Interviewer: The starting design is a 74-residue minibinder against a Tyr recombinase domain-containing protein from Bacillota.

The target, possibly one domain of that protein, is: MQQIVLPIKDSNVLKEVQDTLLHNFKAGRRNYTVFQVGKATLLRVSDVMKLRWADVFNENGTVRQNAFIHDQKTGKANLLYLKPVQADLLAYQAWLQDNHLVSDWLFPSIQHSDRHITEKQFYKIMSKVGDLLGINYPRVLQSS

The binder is: MDEEQLEILRKFKEQAEEVFEEYFAQMAEGLRAEGFSEKETEERIEDARERLEEILINLLKAVGGLNFSPSMLQ

Predicted starting complex, target first:
Amino acid sequence: MQQIVLPIKDSNVLKEVQDTLLHNFKAGRRNYTVFQVGKATLLRVSDVMKLRWADVFNENGTVRQNAFIHDQKTGKANLLYLKPVQADLLAYQAWLQDNHLVSDWLFPSIQHSDRHITEKQFYKIMSKVGDLLGINYPRVLQSS
Amino acid sequence: MDEEQLEILRKFKEQAEEVFEEYFAQMAEGLRAEGFSEKETEERIEDARERLEEILINLLKAVGGLNFSPSMLQ
């Protein structure tokens, strides 16, 4: 049971999106962790995709207290506060080990682990989540 | 889709916005604690607000389907 977000009483839709990411894909733990990291860091999705393992983890496997990531669009360093997603990142690290995924990328492609997942792939995953939950908006109602 | 589906998307948007606003506050406090000037802190927060709008629009479009527009939630 996740204790961090559940006390917000109107978060059931957000939780269902998160649960669907985790449970309905072969790489569910990766997909869920992408969402959680993006939510906590406010990084552009393209910059989340380019995170390296060493950007968030120390060599001993603990989560970094502070991380600096350069925004590819502006060149500015962003200070990342990883504490809200520390448990998610540790669970993801264990998942990577269990699946024998060795990569410099934090979020590797399962089929090509020397590459990171793309922004296009992430949004396709989110579109599938909408389909699975039955919350995608039909075109007739969207015509305005 | 009907009014029930739009209400679900509205709740998703509101719930995501509440989480993002919490992280804005933590980001601002963290920047000040690291010694950034008020000008630099405000600039970085404005950059983050722009990123939030972009992220949320793209998330809503992905979850809500091809023809979804955030203005439908107004």
């Amino acid at each position: 049971m996740q204790q961090i977000v559940l006390p917000i009483k109107d978060s059931n839709v957000l939780k269902e999106v998160q649960d669907t990411l985790l449970h309905n894909f072969k790489a569910g733990r990766r997909n869920y962790t992408v969402f959680q990291v993006g939510k906590a860091t406010l990084l552009r999705v393209s910059d989340v995709m380019k995170l390296r393992w060493a950007d968030v983890f120390n060599e001993n496997g603990t989560v970094r207290q502070n991380a600096f990531i350069h925004d590819q669009k502006t060149g500015k360093a962003n200070l990342l506060y990883l504490k809200p997603v520390q448990a998610d990142l540790l669970a993801y690290q264990a998942w990577l080990q269990d699946n024998h995924l060795v990569s410099d990328w934090l979020f590797p492609s399962i089929q090509h682990s020397d590459r990171h997942i793309t922004e296009k792939q992430f949004y396709k995953i989110m579109s599938k989540v909408g389909d699975l939950l039955g919350i995608n908006y039909p075109r007739v109602l969207q015509s305005s | 889709m009907d009014e029930e589906q739009l209400e679900i998307l509205r709740k998703f948007k509101e719930q995501a916005e509440e989480v993002f606003e919490e992280y804005f506050a933590q980001m601002a406090e963290g920047l000040r604690a690291e010694g950034f000037s008020e000008k630099e802190t405000e600039e970085r927060i404005e950059d983050a607000r722009e990123r939030l709008e972009e992220i949320l629009i793209n998330l809503l479009k992905a979850v809500g389907g091809l023809n979804f527009s955030p203005s439908m939630l107004q």

How does it sit?

Designer: Every structure and binding outcome here is predicted from modeled complexes, not measured. On the binder's first helix, F12 meets target V13, L14 and V17, while F20 and F24 cover target L42. On the second, L59 and V63 rest against target M126, and D47 and E54 form salt bridges with target K76 and R44. This design is our first parent, and each round edits the best design so far.

Interviewer: Would I regret ordering M to F at position 1?

Designer: Probably; predicted binding gets worse. The binder's terminal M1 lies against target Y137. A rigid ring may fit there less easily, but the variant has no reliable pose to show it.

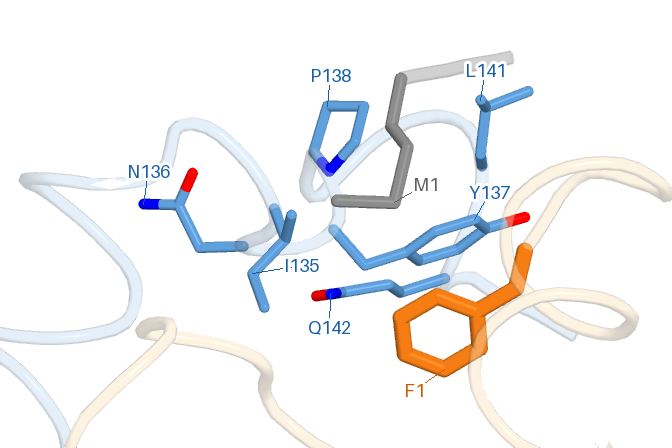
M to F at position 1, overlaid on the parent's pose near target Y137, with the old side chain gray, the new orange and target residues blue. The close-ups each come from a single predicted structure, whose polar contacts are dashed; only those that persist from model to model count as bonds in the text.

Interviewer: Gain, loss or neutral: L to P at position 9 with M to L at position 72?

Designer: A large predicted loss. Binder L9 grazes target I135, and M72 leans on target Y137. The variant cannot be placed confidently. Proline could disrupt the first helix, though the two edits aren't separated.

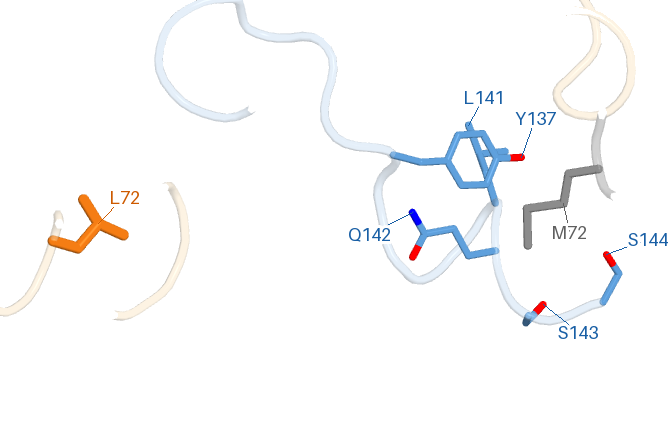
M to L at position 72, overlaid on the parent's pose near target Y137 and L141.

Interviewer: How is binding affected by K to L at position 61 with N to E at position 67?

Designer: Very negatively, in the prediction. Neither original residue holds a steady contact with the target, and the variant's placement is uncertain, so contacts don't explain this.

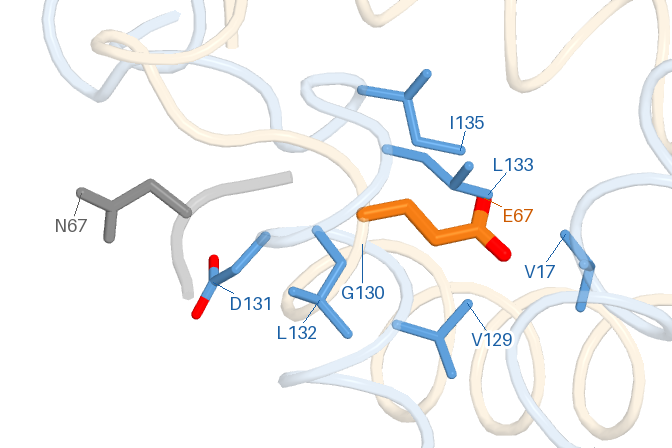
N to E at position 67, overlaid on the parent's pose near target G130 and D131.

Interviewer: Is Q to E at position 15 with V to A at position 63 harmful or helpful?

Designer: Very harmful, the prediction suggests. Binder Q15 hydrogen-bonds to target L14's backbone, and V63 nestles against target M126 and I135. Glutamate cannot donate a hydrogen bond and alanine fills less space, so either could matter, but no dependable pose emerges.

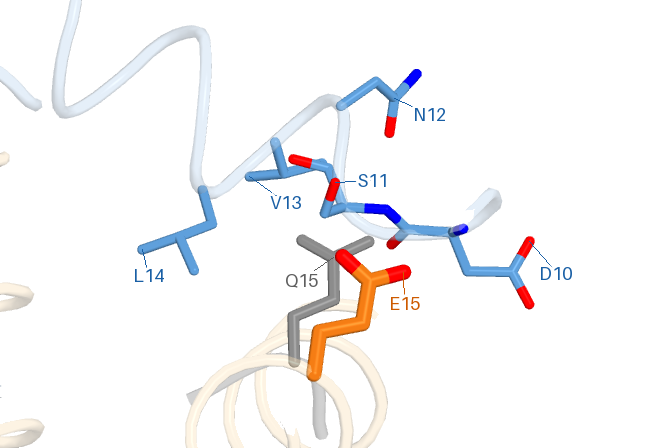
Q to E at position 15, overlaid on the parent's pose near target S11 and L14.

Interviewer: Would I regret F to Y at position 12 with G to D at position 65?

Designer: Probably; computed binding gets far worse. Binder F12 occupies a hydrophobic patch, and G65 brushes target N136. Burying a hydroxyl or restricting the loop might be costly, although the new pose is unresolved.

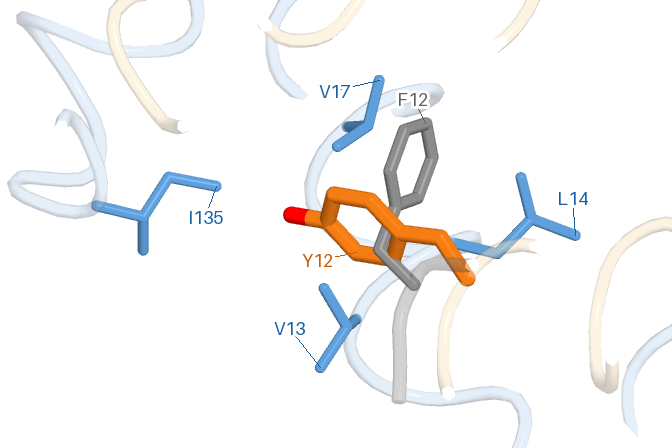
F to Y at position 12, overlaid on the parent's pose near target V13, L14 and V17.

Interviewer: How would you label F to L at position 12 alone?

Designer: A predicted loss. Phenylalanine reaches target V13, L14 and V17, whereas leucine keeps only V13. The pose shifts, and binder Q5 and Y23 lose contacts too. The patch seems to need the ring's breadth.

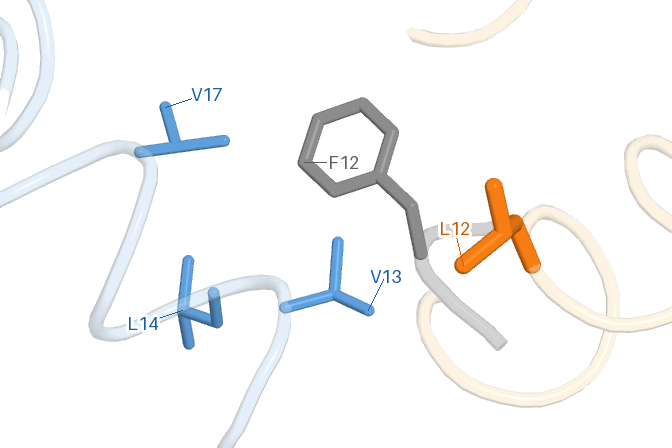
F to L at position 12, beside target V13, L14 and V17.

Interviewer: How is binding affected by Q to E at position 15, I to W at position 55 and A to D at position 62?

Designer: It isn't, really, as modeled. Binder E15 loses the hydrogen bond to target L14, while D62 keeps alanine's contacts with target Y123 and M126. Where I55 meets just target L42, W55 also reaches L14, F35, G38 and K39. Gains may offset losses. The parent stays.

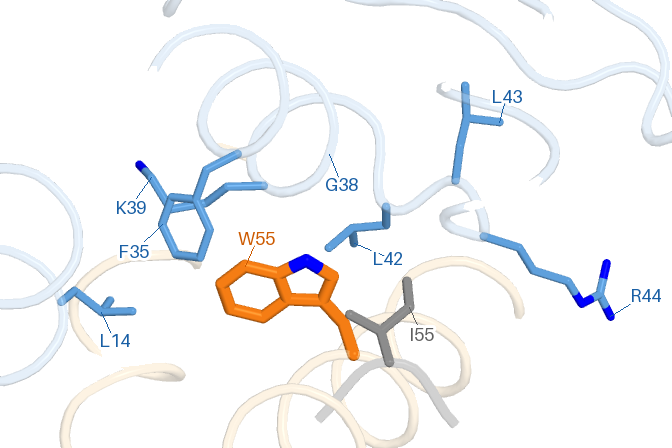
I to W at position 55, beside target F35, K39 and L42.

Interviewer: Is G to V at position 30 harmful or helpful?

Designer: Very helpful, by the prediction. Glycine hardly reaches target L79, but valine packs against both L79 and Y81. Binder Q26 gains a hydrogen bond to that tyrosine, and binder M27 settles against it. Valine probably fills a hydrophobic gap. This becomes the parent.

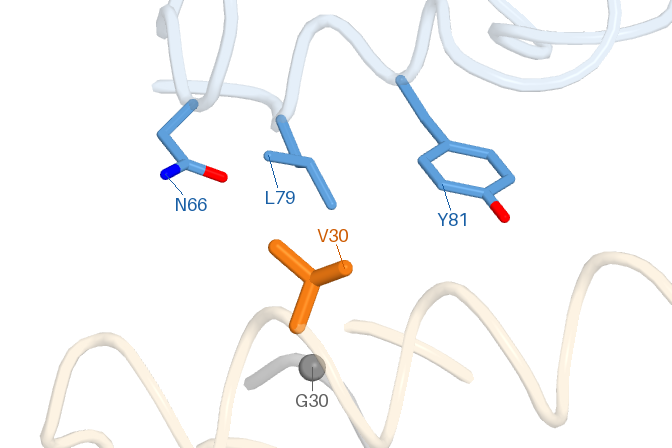
G to V at position 30, beside target N66, L79 and Y81.

Interviewer: Would I regret K to W at position 11 with V to I at position 19?

Designer: Probably; expected binding falls sharply. Binder W11 trades lysine's hydrogen bond to target I8's backbone for packing on target P7, I8 and K9. Binder I19 loses valine's contact with target K39. The pose shifts, perhaps to accommodate the added bulk.

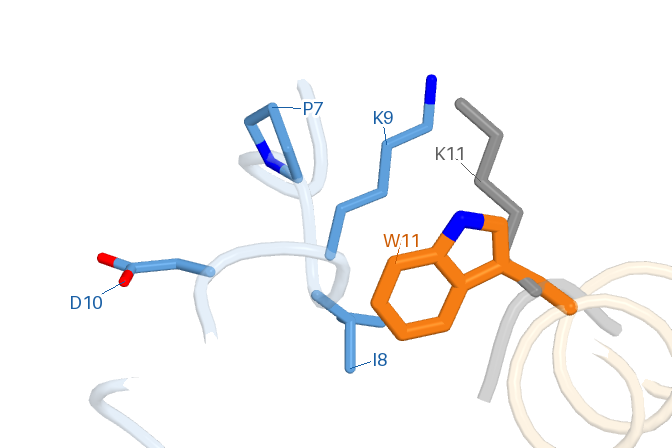
K to W at position 11, with the parent overlaid on the new pose near target P7, I8 and K9.

Interviewer: Gain, loss or neutral: E to D at position 4?

Designer: A predicted loss. In this parent, E4 touches target I8 and forms a salt bridge with target R139. Aspartate holds neither contact despite having the same charge, so reach appears to matter.

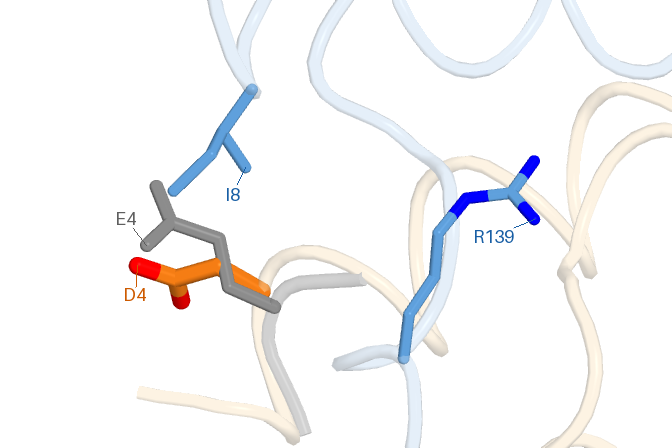
E to D at position 4, with target I8 and R139.

Interviewer: How does binding respond to Q to K at position 5 with L to N at position 59?

Designer: Very negatively, as computed. Binder K5 still touches target I135 but loses glutamine's hydrogen bonds to the target backbone. Binder L59 packs against target F35, F122 and M126, which asparagine only skims. A polar amide plausibly suits that oily surface poorly.

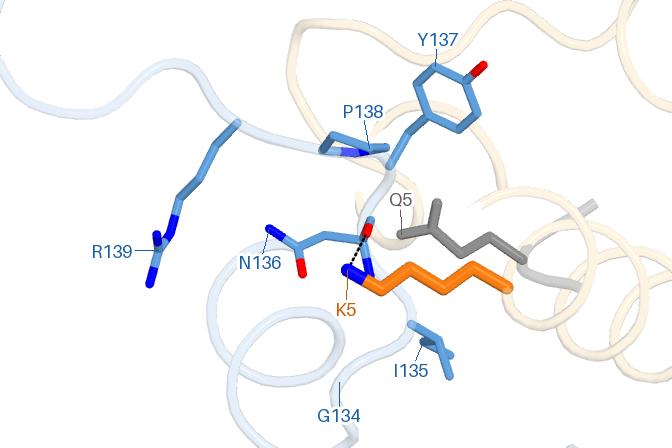
Q to K at position 5, near target G134, I135 and R139.

Interviewer: Harmful or helpful: E to W at position 4, K to M at position 11 and G to T at position 64?

Designer: Harmful, the prediction suggests. Binder W4 gives up the salt bridge to target R139 and lies against target Y137. Binder M11 touches target I8 without lysine's hydrogen bond. T64 gains a backbone hydrogen bond to target Y137, but the new contacts apparently don't repay the lost ones.

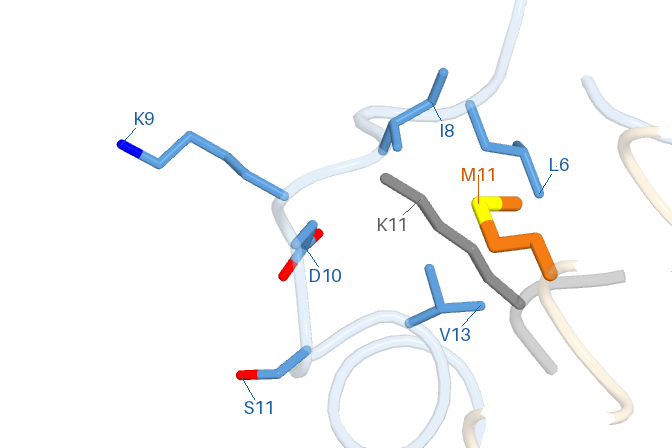
K to M at position 11, near target I8, K9 and V13.

Interviewer: Would I regret F to L at position 24 with L to G at position 52?

Designer: No, predicted binding improves, and this becomes the parent. Binder L24 keeps phenylalanine's contact with target L42, while G52 nearly loses touch with that residue. Binder M1 picks up target Y137. Crowding may ease around target L42, but the contacts don't clearly explain the gain.

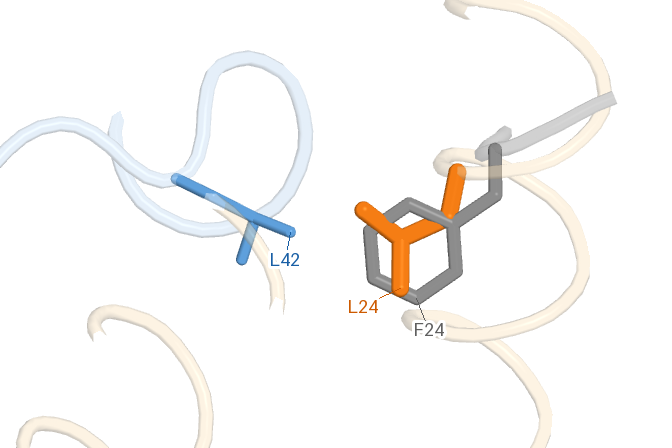
F to L at position 24, beside target L42.

Interviewer: How would you label Q to K at position 5 with Y to R at position 23?

Designer: Neutral in the prediction, so the parent stays. Binder K5 exchanges hydrogen bonds to the target backbone for packing on target I135. Binder R23 keeps target A40 and P84 but loses K39. Since K5 is tolerated here, N59 looks the likelier cause of the earlier drop.

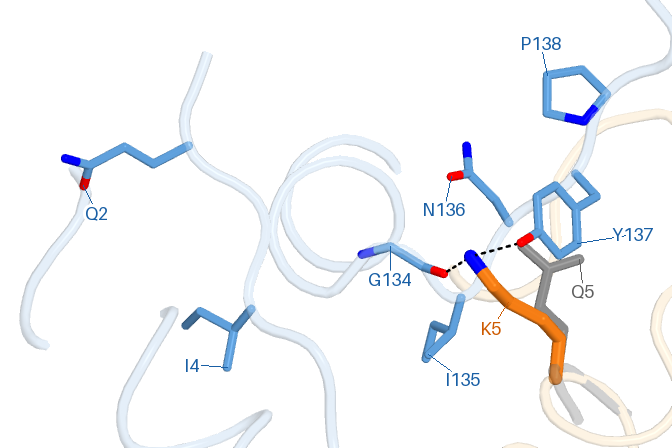
Q to K at position 5, near target G134, I135 and N136.

Interviewer: How is binding affected by Q to M at position 15, F to Y at position 36 and L to M at position 66?

Designer: Very negatively, as modeled. Binder Q15 hydrogen-bonds to the backbone of target S11, V13 and L14, whereas methionine only packs along that stretch. Position 36 still meets target F68, and 66 still has no steady contact. The missing amide is my suspect, though it isn't isolated.

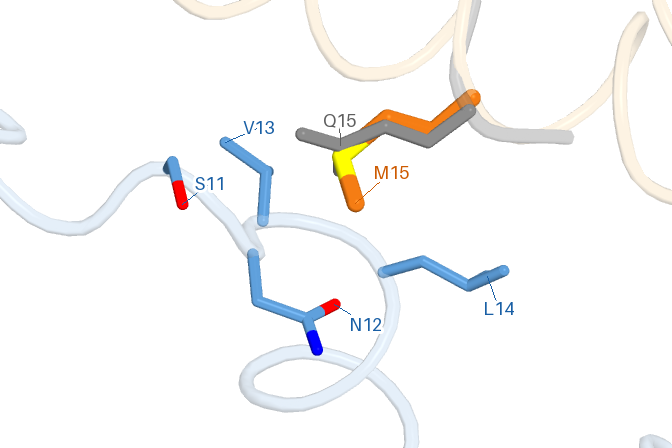
Q to M at position 15, beside target S11, N12, V13 and L14.

Interviewer: Harmful or helpful: D to T at position 2, A to L at position 16 and L to P at position 66?

Designer: Helpful, by the prediction, and all three carry forward. Binder A16 scarcely reaches target L14, while leucine packs against L14 and K39. T2 loses a faint contact with target Y137, and P66 brushes target Q142. The fuller packing may help, but no edit can take sole credit.

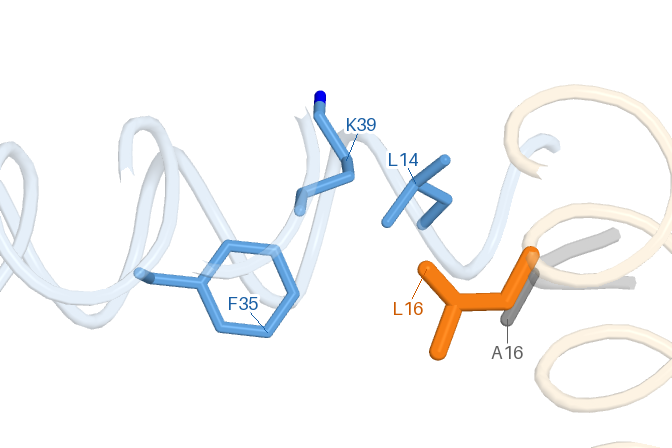
A to L at position 16, beside target L14, F35 and K39.

Interviewer: Would I regret L to V at position 24 with R to N at position 51?

Designer: Not really; expected binding is about the same, so the parent stays. The shorter V24 mostly withdraws from target L42. Binder N51 preserves arginine's hydrogen bond to that residue's backbone and its contact with target R44, and adds target L43.

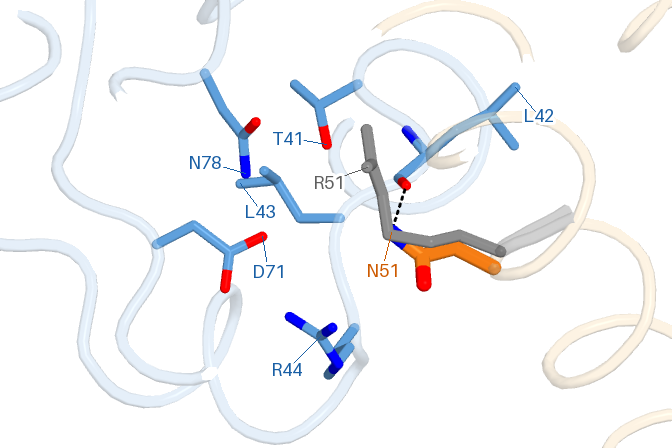
R to N at position 51, beside target L42, L43 and R44.

Interviewer: Which design ranks best overall?

Designer: The one carrying T2, L16, L24, V30, G52 and P66. Its modeled interface is confident, and its predicted binding is far better than the start's.

Its sequence is: MTEEQLEILRKFKEQLEEVFEEYLAQMAEVLRAEGFSEKETEERIEDARERGEEILINLLKAVGGPNFSPSMLQ

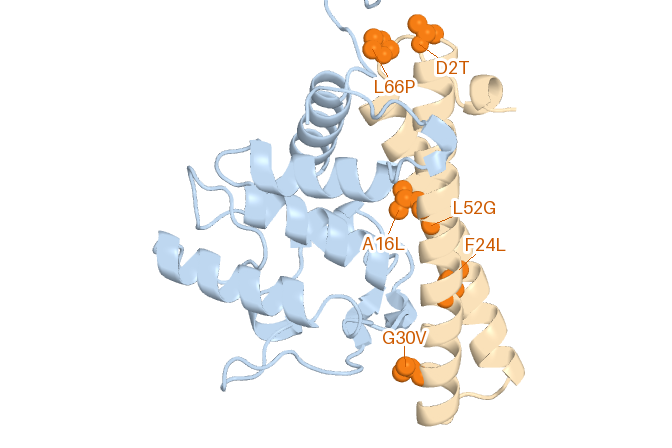
The whole final complex, with the target pale blue, the binder pale orange and side chains that differ from the start as orange spheres.

Interviewer: What does this target want from a binder?

Designer: The predictions favor hydrophobic side chains sized to each patch. The clearest cases are binder F12 against target V13, L14 and V17, and V30 against target L79 and Y81. At position 4, they prefer glutamate, which can reach target R139, over aspartate.

Combined edits suggest, less firmly, leucine at 16 against target L14 and K39, leucine at 59 against target F35, F122 and M126, and glutamine at 15 to hydrogen-bond with the target backbone. Binder positions 24, 51 and 55, around target L42, appear more tolerant.

The predictions argue against shrinking binder F12 or putting phenylalanine at position 1. More tentatively, they disfavor proline within the first helix, hydrophobic replacements for binder K11, and polar groups at positions 12 and 59.